# Reviewing a minibinder against Sm protein F

The surface covered on Sm protein F, a eukaryotic spliceosomal protein, ran along an exposed β-strand, with a largely hydrophobic patch around a helix on one side and a tryptophan and nearby lysines on the other.

Target sequence: MTTLQPVNPKPFLNGLTGKPVVCKLKWGMEYKGYLVSVDGYMNLQLANAEEYIDGRHTGDVGEVLIRCNNVLWVGGAEESSEMQH

Starting binder, 64 residues: PLREIVLLFYDEDEFLNSPDIESIEPDPDDPNYWIIILDGRKYRVILWMEGGGVFLAYAKEIPQ

Backbone model:
Amino acid sequence: MTTLQPVNPKPFLNGLTGKPVVCKLKWGMEYKGYLVSVDGYMNLQLANAEEYIDGRHTGDVGEVLIRCNNVLWVGGAEESSEMQH
Amino acid sequence: PLREIVLLFYDEDEFLNSPDIESIEPDPDDPNYWIIILDGRKYRVILWMEGGGVFLAYAKEIPQ
């Protein structure tokens, strides 16, 4: 029986700073980039960000600020060694 | 590897009514947790109220 250890989400997110992340928006797009900062309202700043829709690369957006109300979820970039187009 | 993500929402009602979450059920083993299906993946989720009015949920993927 393995229990889920409680992880405080805020330190978890702050620990992703400087690392590759994926941020899924409520509007269906994903942004992959390096997490530059997380503010007190959980707005996210990414660098070298790329936009994906349905797994399809749709643009390079560079530096972007993502307002917290648009974010569905955020996590560390999973290793994506599979073919994606 | 199994994913760990943080969901963001304004309140618990937004979480429970999210159109992006395919299913939400109480965890049968611990009523303080939820089992959700999101983007075809199953997660075990705990809600975490942050000071300042932002609700966060830590979610760890579980095998289906």
């Amino acid at each position: 029986m393995t229990t889920l250890q409680p992880v405080n989400p805020k330190p978890f997110l702050n620990g992703l700073t400087g690392k590759p992340v994926v941020c899924k928006l409520k509007w269906g797009m994903e942004y992959k980039g390096y997490l530059v900062s997380v503010d007190g309202y959980m707005n996210l700043q990414l660098a070298n960000a790329e936009e994906y829709i349905d797994g399809r690369h749709t643009g390079d957006v560079g530096e972007v600020l993502i307002r917290c109300n648009n974010v569905l979820w955020v996590g560390g970039a999973e290793e994506s060694s599979e073919m994606q187009h | 590897p199994l994913r760990e993500i943080v969901l963001l929402f304004y309140d618990e009602d937004e979480f429970l009514n999210s159109p992006d979450i395919e299913s939400i059920e109480p965890d049968p083993d611990d009523p303080n947790y939820w089992i959700i299906i999101l983007d075809g993946r199953k997660y075990r989720v705990i809600l975490w109220m942050e000071g300042g009015g932002v609700f966060l949920a830590y979610a760890k993927e579980i095998p289906q």

The binder's first strand paired with the target strand through backbone hydrogen bonds, from binder V6 to target V74 and from binder L8 to target L72. Binder W48 and L56 covered the area around target P9, while binder E14 and D39 formed salt bridges with target K26 and K24, respectively.

All structures and binding effects described here were computed, and none was measured. Each mutant was built on the baseline, the best design up to that point, and its swaps were carried forward only if it improved on that design.

## 1. V54M

V54M brought no clear change in predicted binding from the baseline. On the binder's fifth strand, valine had made no lasting contact with the target, whereas the longer methionine reached target C68. The extra reach gave no evident advantage, and valine stayed.

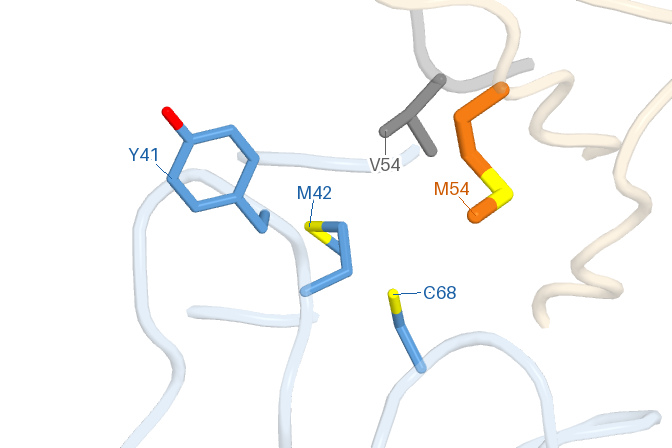
V54M, with the old side chain in gray, the new one in orange and target Y41, M42 and C68 in blue. These views use one predicted model apiece and draw its polar contacts as dashes; the description keeps to bonds found in a majority of the models.

## 2. P1S

The P1S swap seemed to help in the predictions, and it entered the baseline. Neither proline nor serine at the binder's N-terminus held a contact with the target, and elsewhere binder V6 lost touch with target L13. The contacts did not explain the gain.

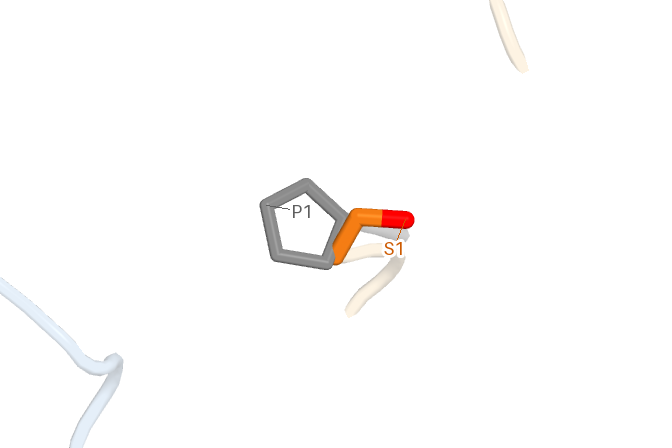
P1S, with no target residue near enough to be drawn.

## 3. E4M/L8W

The E4M/L8W mutant was predicted to engage the target less strongly than the baseline did. Both swaps lay on the binder's first strand. Methionine rested against target F12, as glutamate had. Tryptophan kept leucine's backbone bond and its contacts with target C68 and V71, and added target M42 and N69. The indole may have been too bulky, or the loss of charge at position 4 may have been costly.

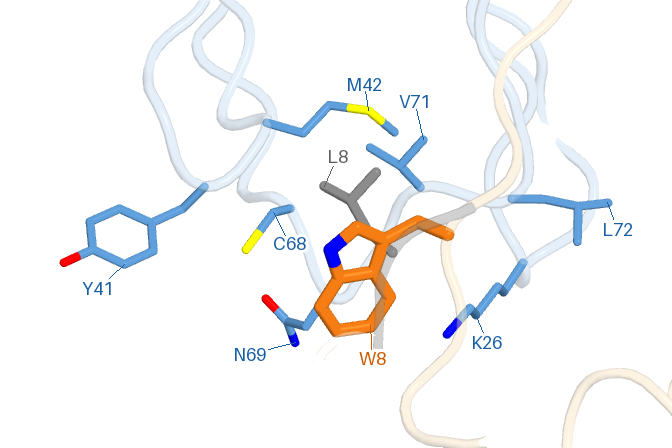
L8W among target K26, Y41, M42, C68, N69, V71 and L72.

## 4. L38Y/G52Q

L38Y/G52Q was a large predicted regression from the baseline. On the binder's third strand, leucine had leaned on target W73; tyrosine also hydrogen-bonded to it and reached target L72. However, binder D39 lost its salt bridge, and binder I5 and L8 lost contact with target V74 and C68, respectively.

The larger ring may have unsettled its neighbors. Binder position 52 stayed clear of the target, but replacing a loop glycine could have strained the fold, so neither swap could be singled out.

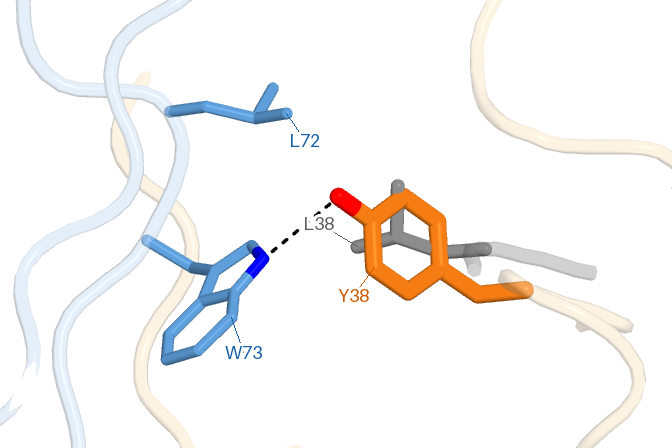
L38Y beside target L72 and W73.

## 5. L8F/D20H

The L8F/D20H pair appeared to help predicted binding, and both swaps were kept. Phenylalanine preserved the backbone bond to target L72 and the contacts with target C68 and V71, while extending to target L13, M42 and V74. In a binder loop, aspartate had touched only target L72; histidine also lay against target K26 and hydrogen-bonded to its backbone.

A flat, nonpolar ring plausibly filled the hydrophobic patch better, and histidine offered both a packing surface and a hydrogen bond. Either could have supplied the gain.

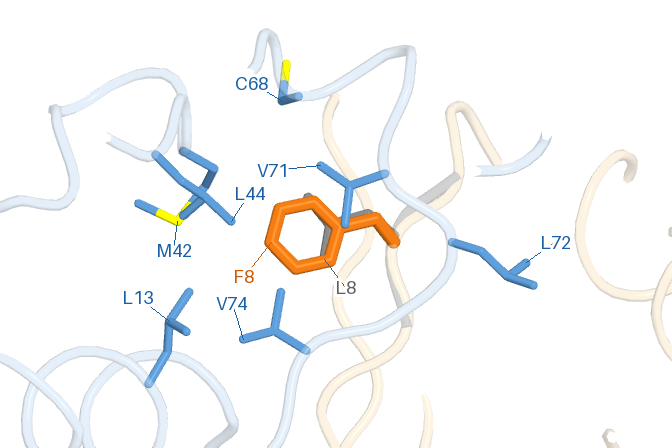
L8F among target L13, M42, L44, C68, V71, L72 and V74.

## 6. E4L

The E4L mutant bound less strongly than the baseline in the predictions. Leucine met target F12 just as glutamate had, but binder I5 lost target G75, and binder L56 lost target K10 and M42. Although a hydrophobic residue might seem the natural partner for phenylalanine, the result suggested that this first-strand position was better served by a polar or charged one.

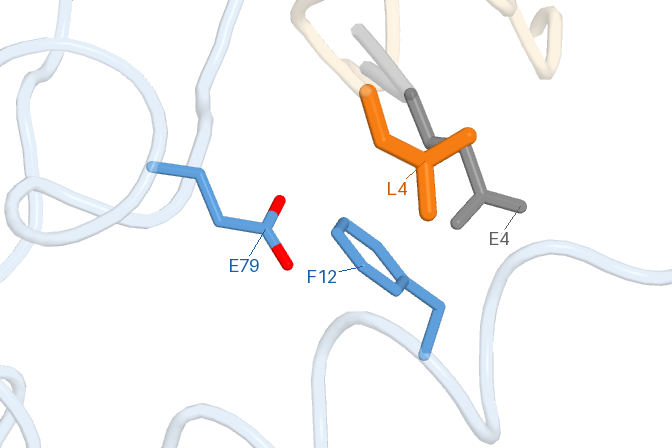
E4L near target F12 and E79.

## 7. V6L/E14K

V6L/E14K marked a steep fall from the baseline in predicted binding. Leucine retained valine's backbone bond and its contacts with target P9 and F12, and it reached target L13, which binder F8 no longer touched. On the binder's helix, E14K removed the salt bridge to target K26. Both the charge reversal near a target lysine and crowding in the paired strand were plausible causes.

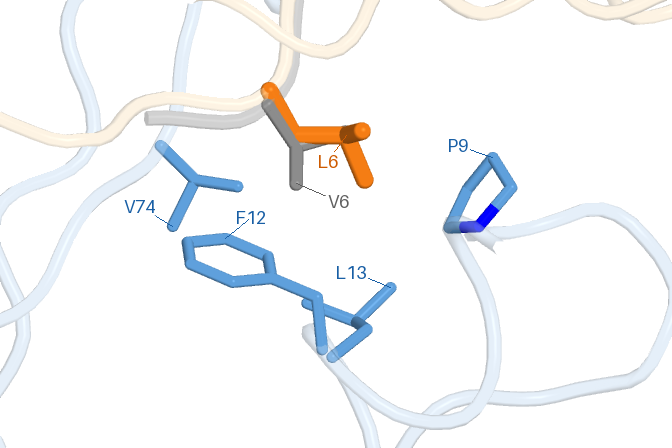
V6L with target P9, F12, L13 and V74.

## 8. E50N/L56M

The E50N/L56M swaps seemed to do little to predicted binding, and neither was kept. On the binder's fourth strand, glutamate had lain against target K10, whereas asparagine only grazed target M42. On the fifth, methionine held leucine's contacts with target P9 and M42 but not K10. Contact with that target lysine was apparently dispensable here.

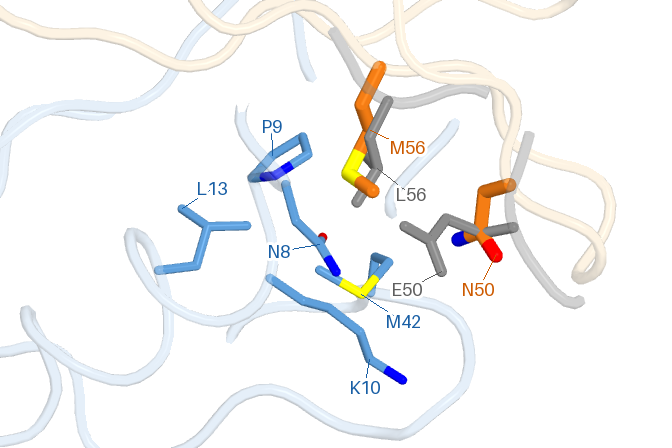
L56M and E50N near target N8, P9, K10, L13 and M42.

## 9. V6K/L7K

The V6K/L7K mutant was predicted to engage the target far less strongly than the baseline did. Binder V6 had sat against target P9 and F12, and binder L7 against target W73. The mutant could not be placed reliably on the target, so its contacts were unknown. Adjacent lysines in the pairing strand probably demanded too much burial of charge against a nonpolar surface.

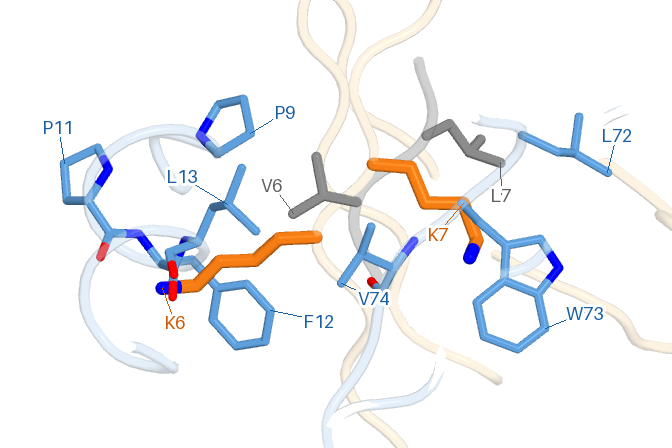
V6K and L7K laid onto the earlier design's pose, with target P9, P11, F12, L13, L72, W73 and V74.

## 10. I5W/I46F

I5W/I46F was a computed step back from the baseline. Tryptophan on the binder's first strand kept isoleucine's contacts with target W73, V74 and G75 and added target V22. Phenylalanine on the fourth strand touched target P6, as isoleucine had. Meanwhile, binder D39 lost a hydrogen bond to target W73, hinting that the added bulk disturbed the fit around that ring.

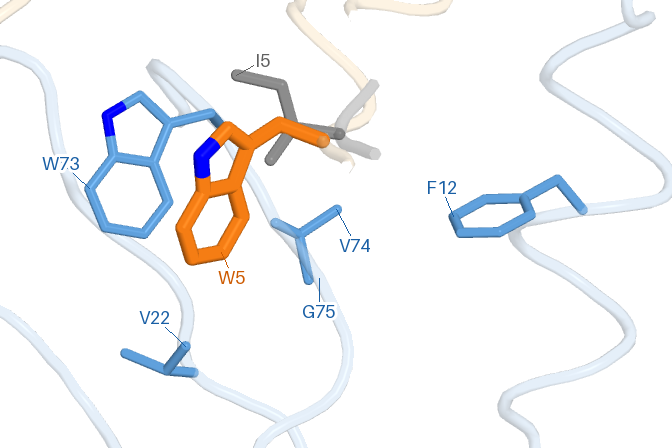
I5W among target F12, V22, W73, V74 and G75.

## 11. D39E/A57F

The D39E/A57F swaps appeared to strengthen predicted binding, and both joined the baseline. In its binder loop, glutamate kept aspartate's salt bridge to target K24 and hydrogen bond to target W73. The longer side chain also rested on that tryptophan, though it came near the like charge of target E30. On the fifth strand, alanine had brushed target P9, while phenylalanine made no stable contact.

Elsewhere, binder S1 gained a backbone bond to target G76, and binder L2 and F9 settled against target W73 and L72, respectively. Some packing on target G75, L13 and K10 was lost. With changes so dispersed, the gain could not be assigned to either swap.

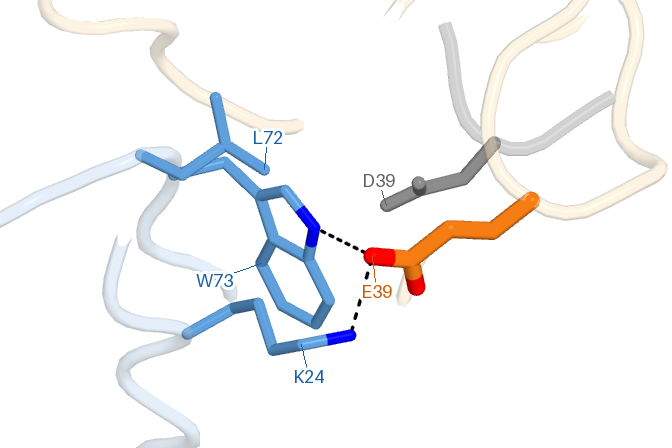
D39E beside target K24, L72 and W73.

## 12. E4W

The E4W mutant was expected to hold the target less strongly than the baseline did. Tryptophan kept the contact with target F12 and added target V7, but binder S1 lost its backbone bond, and binder L2 and E39 no longer rested on target W73. As with E4L, a lone hydrophobic replacement fared worse, perhaps because it shifted the beginning of the pairing strand.

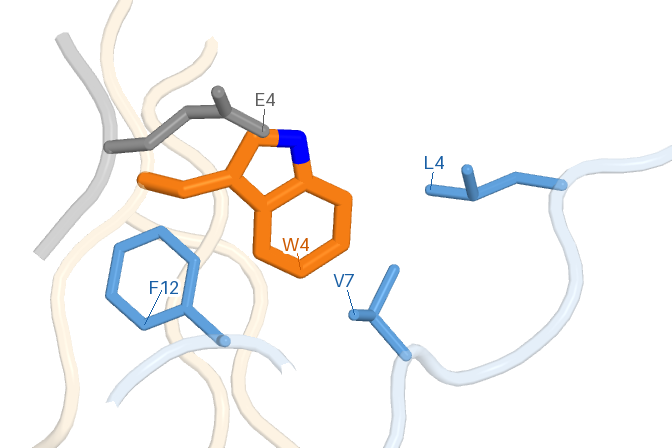
E4W near target L4, V7 and F12.

## 13. Y10R/E39D

Y10R/E39D came out about level with the baseline in predicted binding and was not adopted. At binder loop position 10, tyrosine and arginine alike only skimmed target K26. Aspartate gave up the packing on target W73 and the closeness to target E30, but kept the salt bridge and hydrogen bond. Either acid therefore seemed adequate, a reason not to credit the earlier gain to D39E alone.

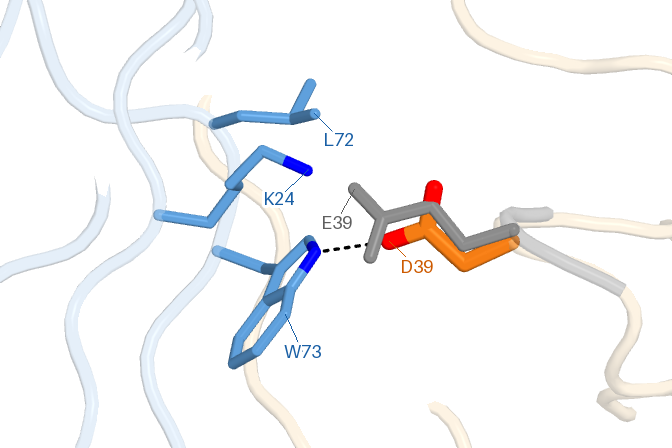
E39D beside target K24, L72 and W73.

## 14. F9E/W48V

The F9E/W48V pair seemed to hurt in the predictions. On the binder's first strand, phenylalanine had covered target L72, which glutamate scarcely reached. On the fourth, valine kept tryptophan's contacts with target V7 and P9 but lost target N8. Binder E14 also lost its salt bridge, and binder S1 and L2 lost their holds on the target. Reduced nonpolar packing at either swapped position could have been responsible.

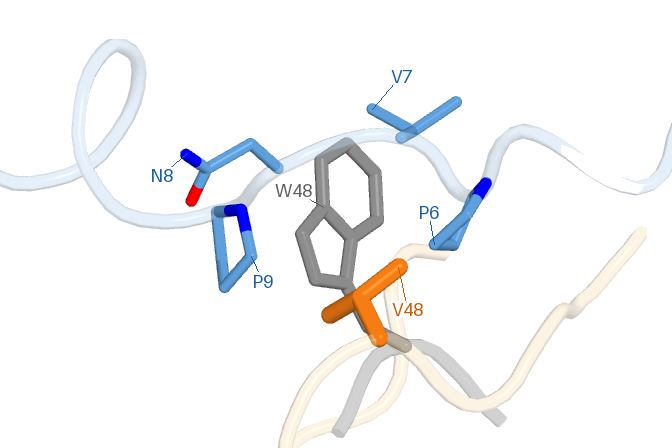
W48V against target P6, V7, N8 and P9.

## 15. W48A/G51F

The W48A/G51F mutant was predicted to engage the target about as strongly as the baseline, which stayed in place. Alanine lost the packing on target V7 and N8, kept target P9 and made a backbone hydrogen bond to target Q5. Farther along the fourth strand, where glycine had made no lasting contact, phenylalanine reached target K10, G40 and M42. Either this packing offset the missing tryptophan, or binder W48 mattered less than its size suggested.

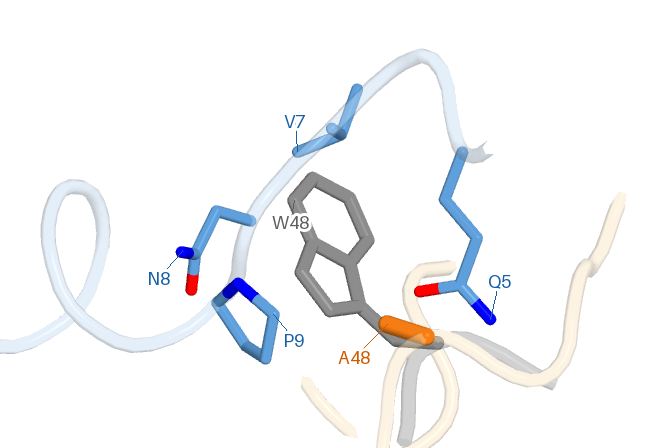
W48A near target Q5, V7, N8 and P9.

## 16. Y10G

Y10G left predicted binding essentially at the baseline, and tyrosine was retained. Glycine gave up a glancing contact with target K26, while binder M49 gained one with target M42. Together with the arginine mutant, this suggested that the side chain at this loop position contributed little.

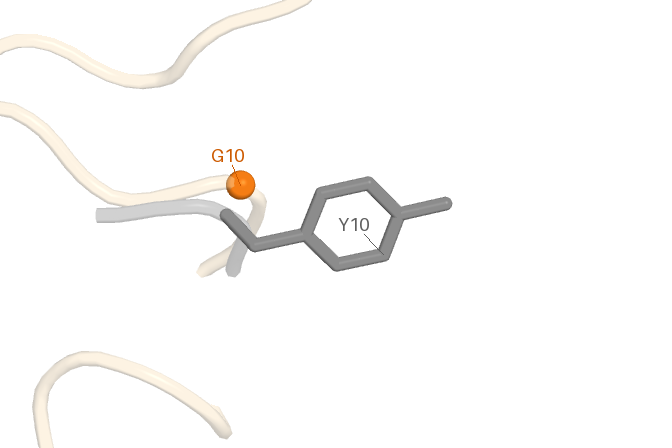
Y10G, with no target residue close enough to be shown.

## 17. Y33S/E39F

The Y33S/E39F swaps appeared to weaken predicted binding. Binder loop position 33 had no persistent target contact in either the baseline or the mutant. Phenylalanine at position 39 lay against target K24 and L72, but could form neither the salt bridge to that lysine nor the hydrogen bond to target W73. Losing those polar interactions was the likelier cause, although an effect of Y33S on the fold could not be excluded.

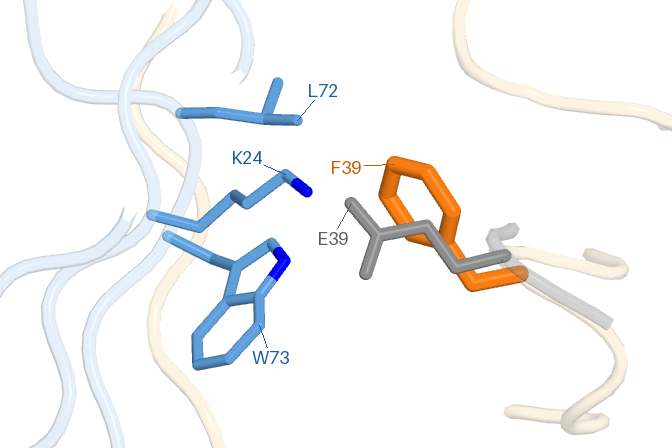
E39F beside target K24, L72 and W73.

## The best design and what the target favored

The best design was the baseline set by mutant 11. It carried P1S/L8F/D20H/D39E/A57F and ranked far above the start in the predictions, with a confidently modelled interface.

Final binder: SLREIVLFFYDEDEFLNSPHIESIEPDPDDPNYWIIILEGRKYRVILWMEGGGVFLFYAKEIPQ

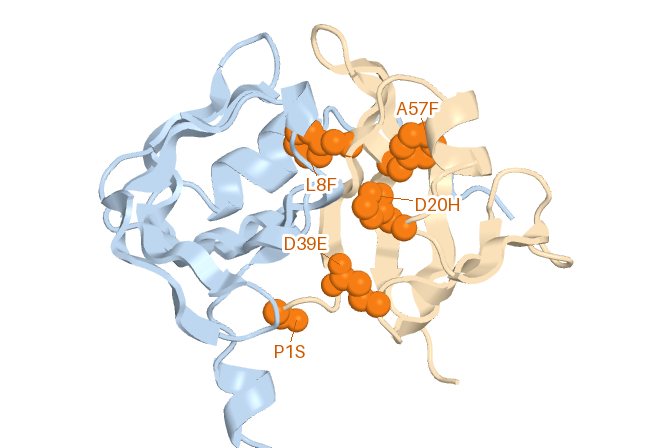
The whole final complex, with the target in pale blue, the binder in pale orange and the side chains that differ from the start as orange spheres.

The predictions favored a binder strand paired with target L72 and V74 and lined with hydrophobic side chains. In the best design, binder I5 and L7 met target W73, a compact V6 met target F12, F8 lay among target C68, V71 and V74, and F9 covered target L72. Beside this strand, the favored arrangement placed binder E14 and H20 at target K26, and either acid at binder position 39 against target K24 and W73. Nonpolar residues at binder positions 48, 54 and 56 covered the patch around target P9 and M42 with some latitude, and position 10 tolerated very different residues.

The clearest change to avoid was a hydrophobic replacement for binder E4. On the less direct evidence of paired swaps, the predictions also disfavored charges at binder positions 6, 7 and 9, loss of the acids at 14 and 39, tryptophan at 5 or 8, and tyrosine at 38. Larger side chains often touched more of the target without improving predicted binding.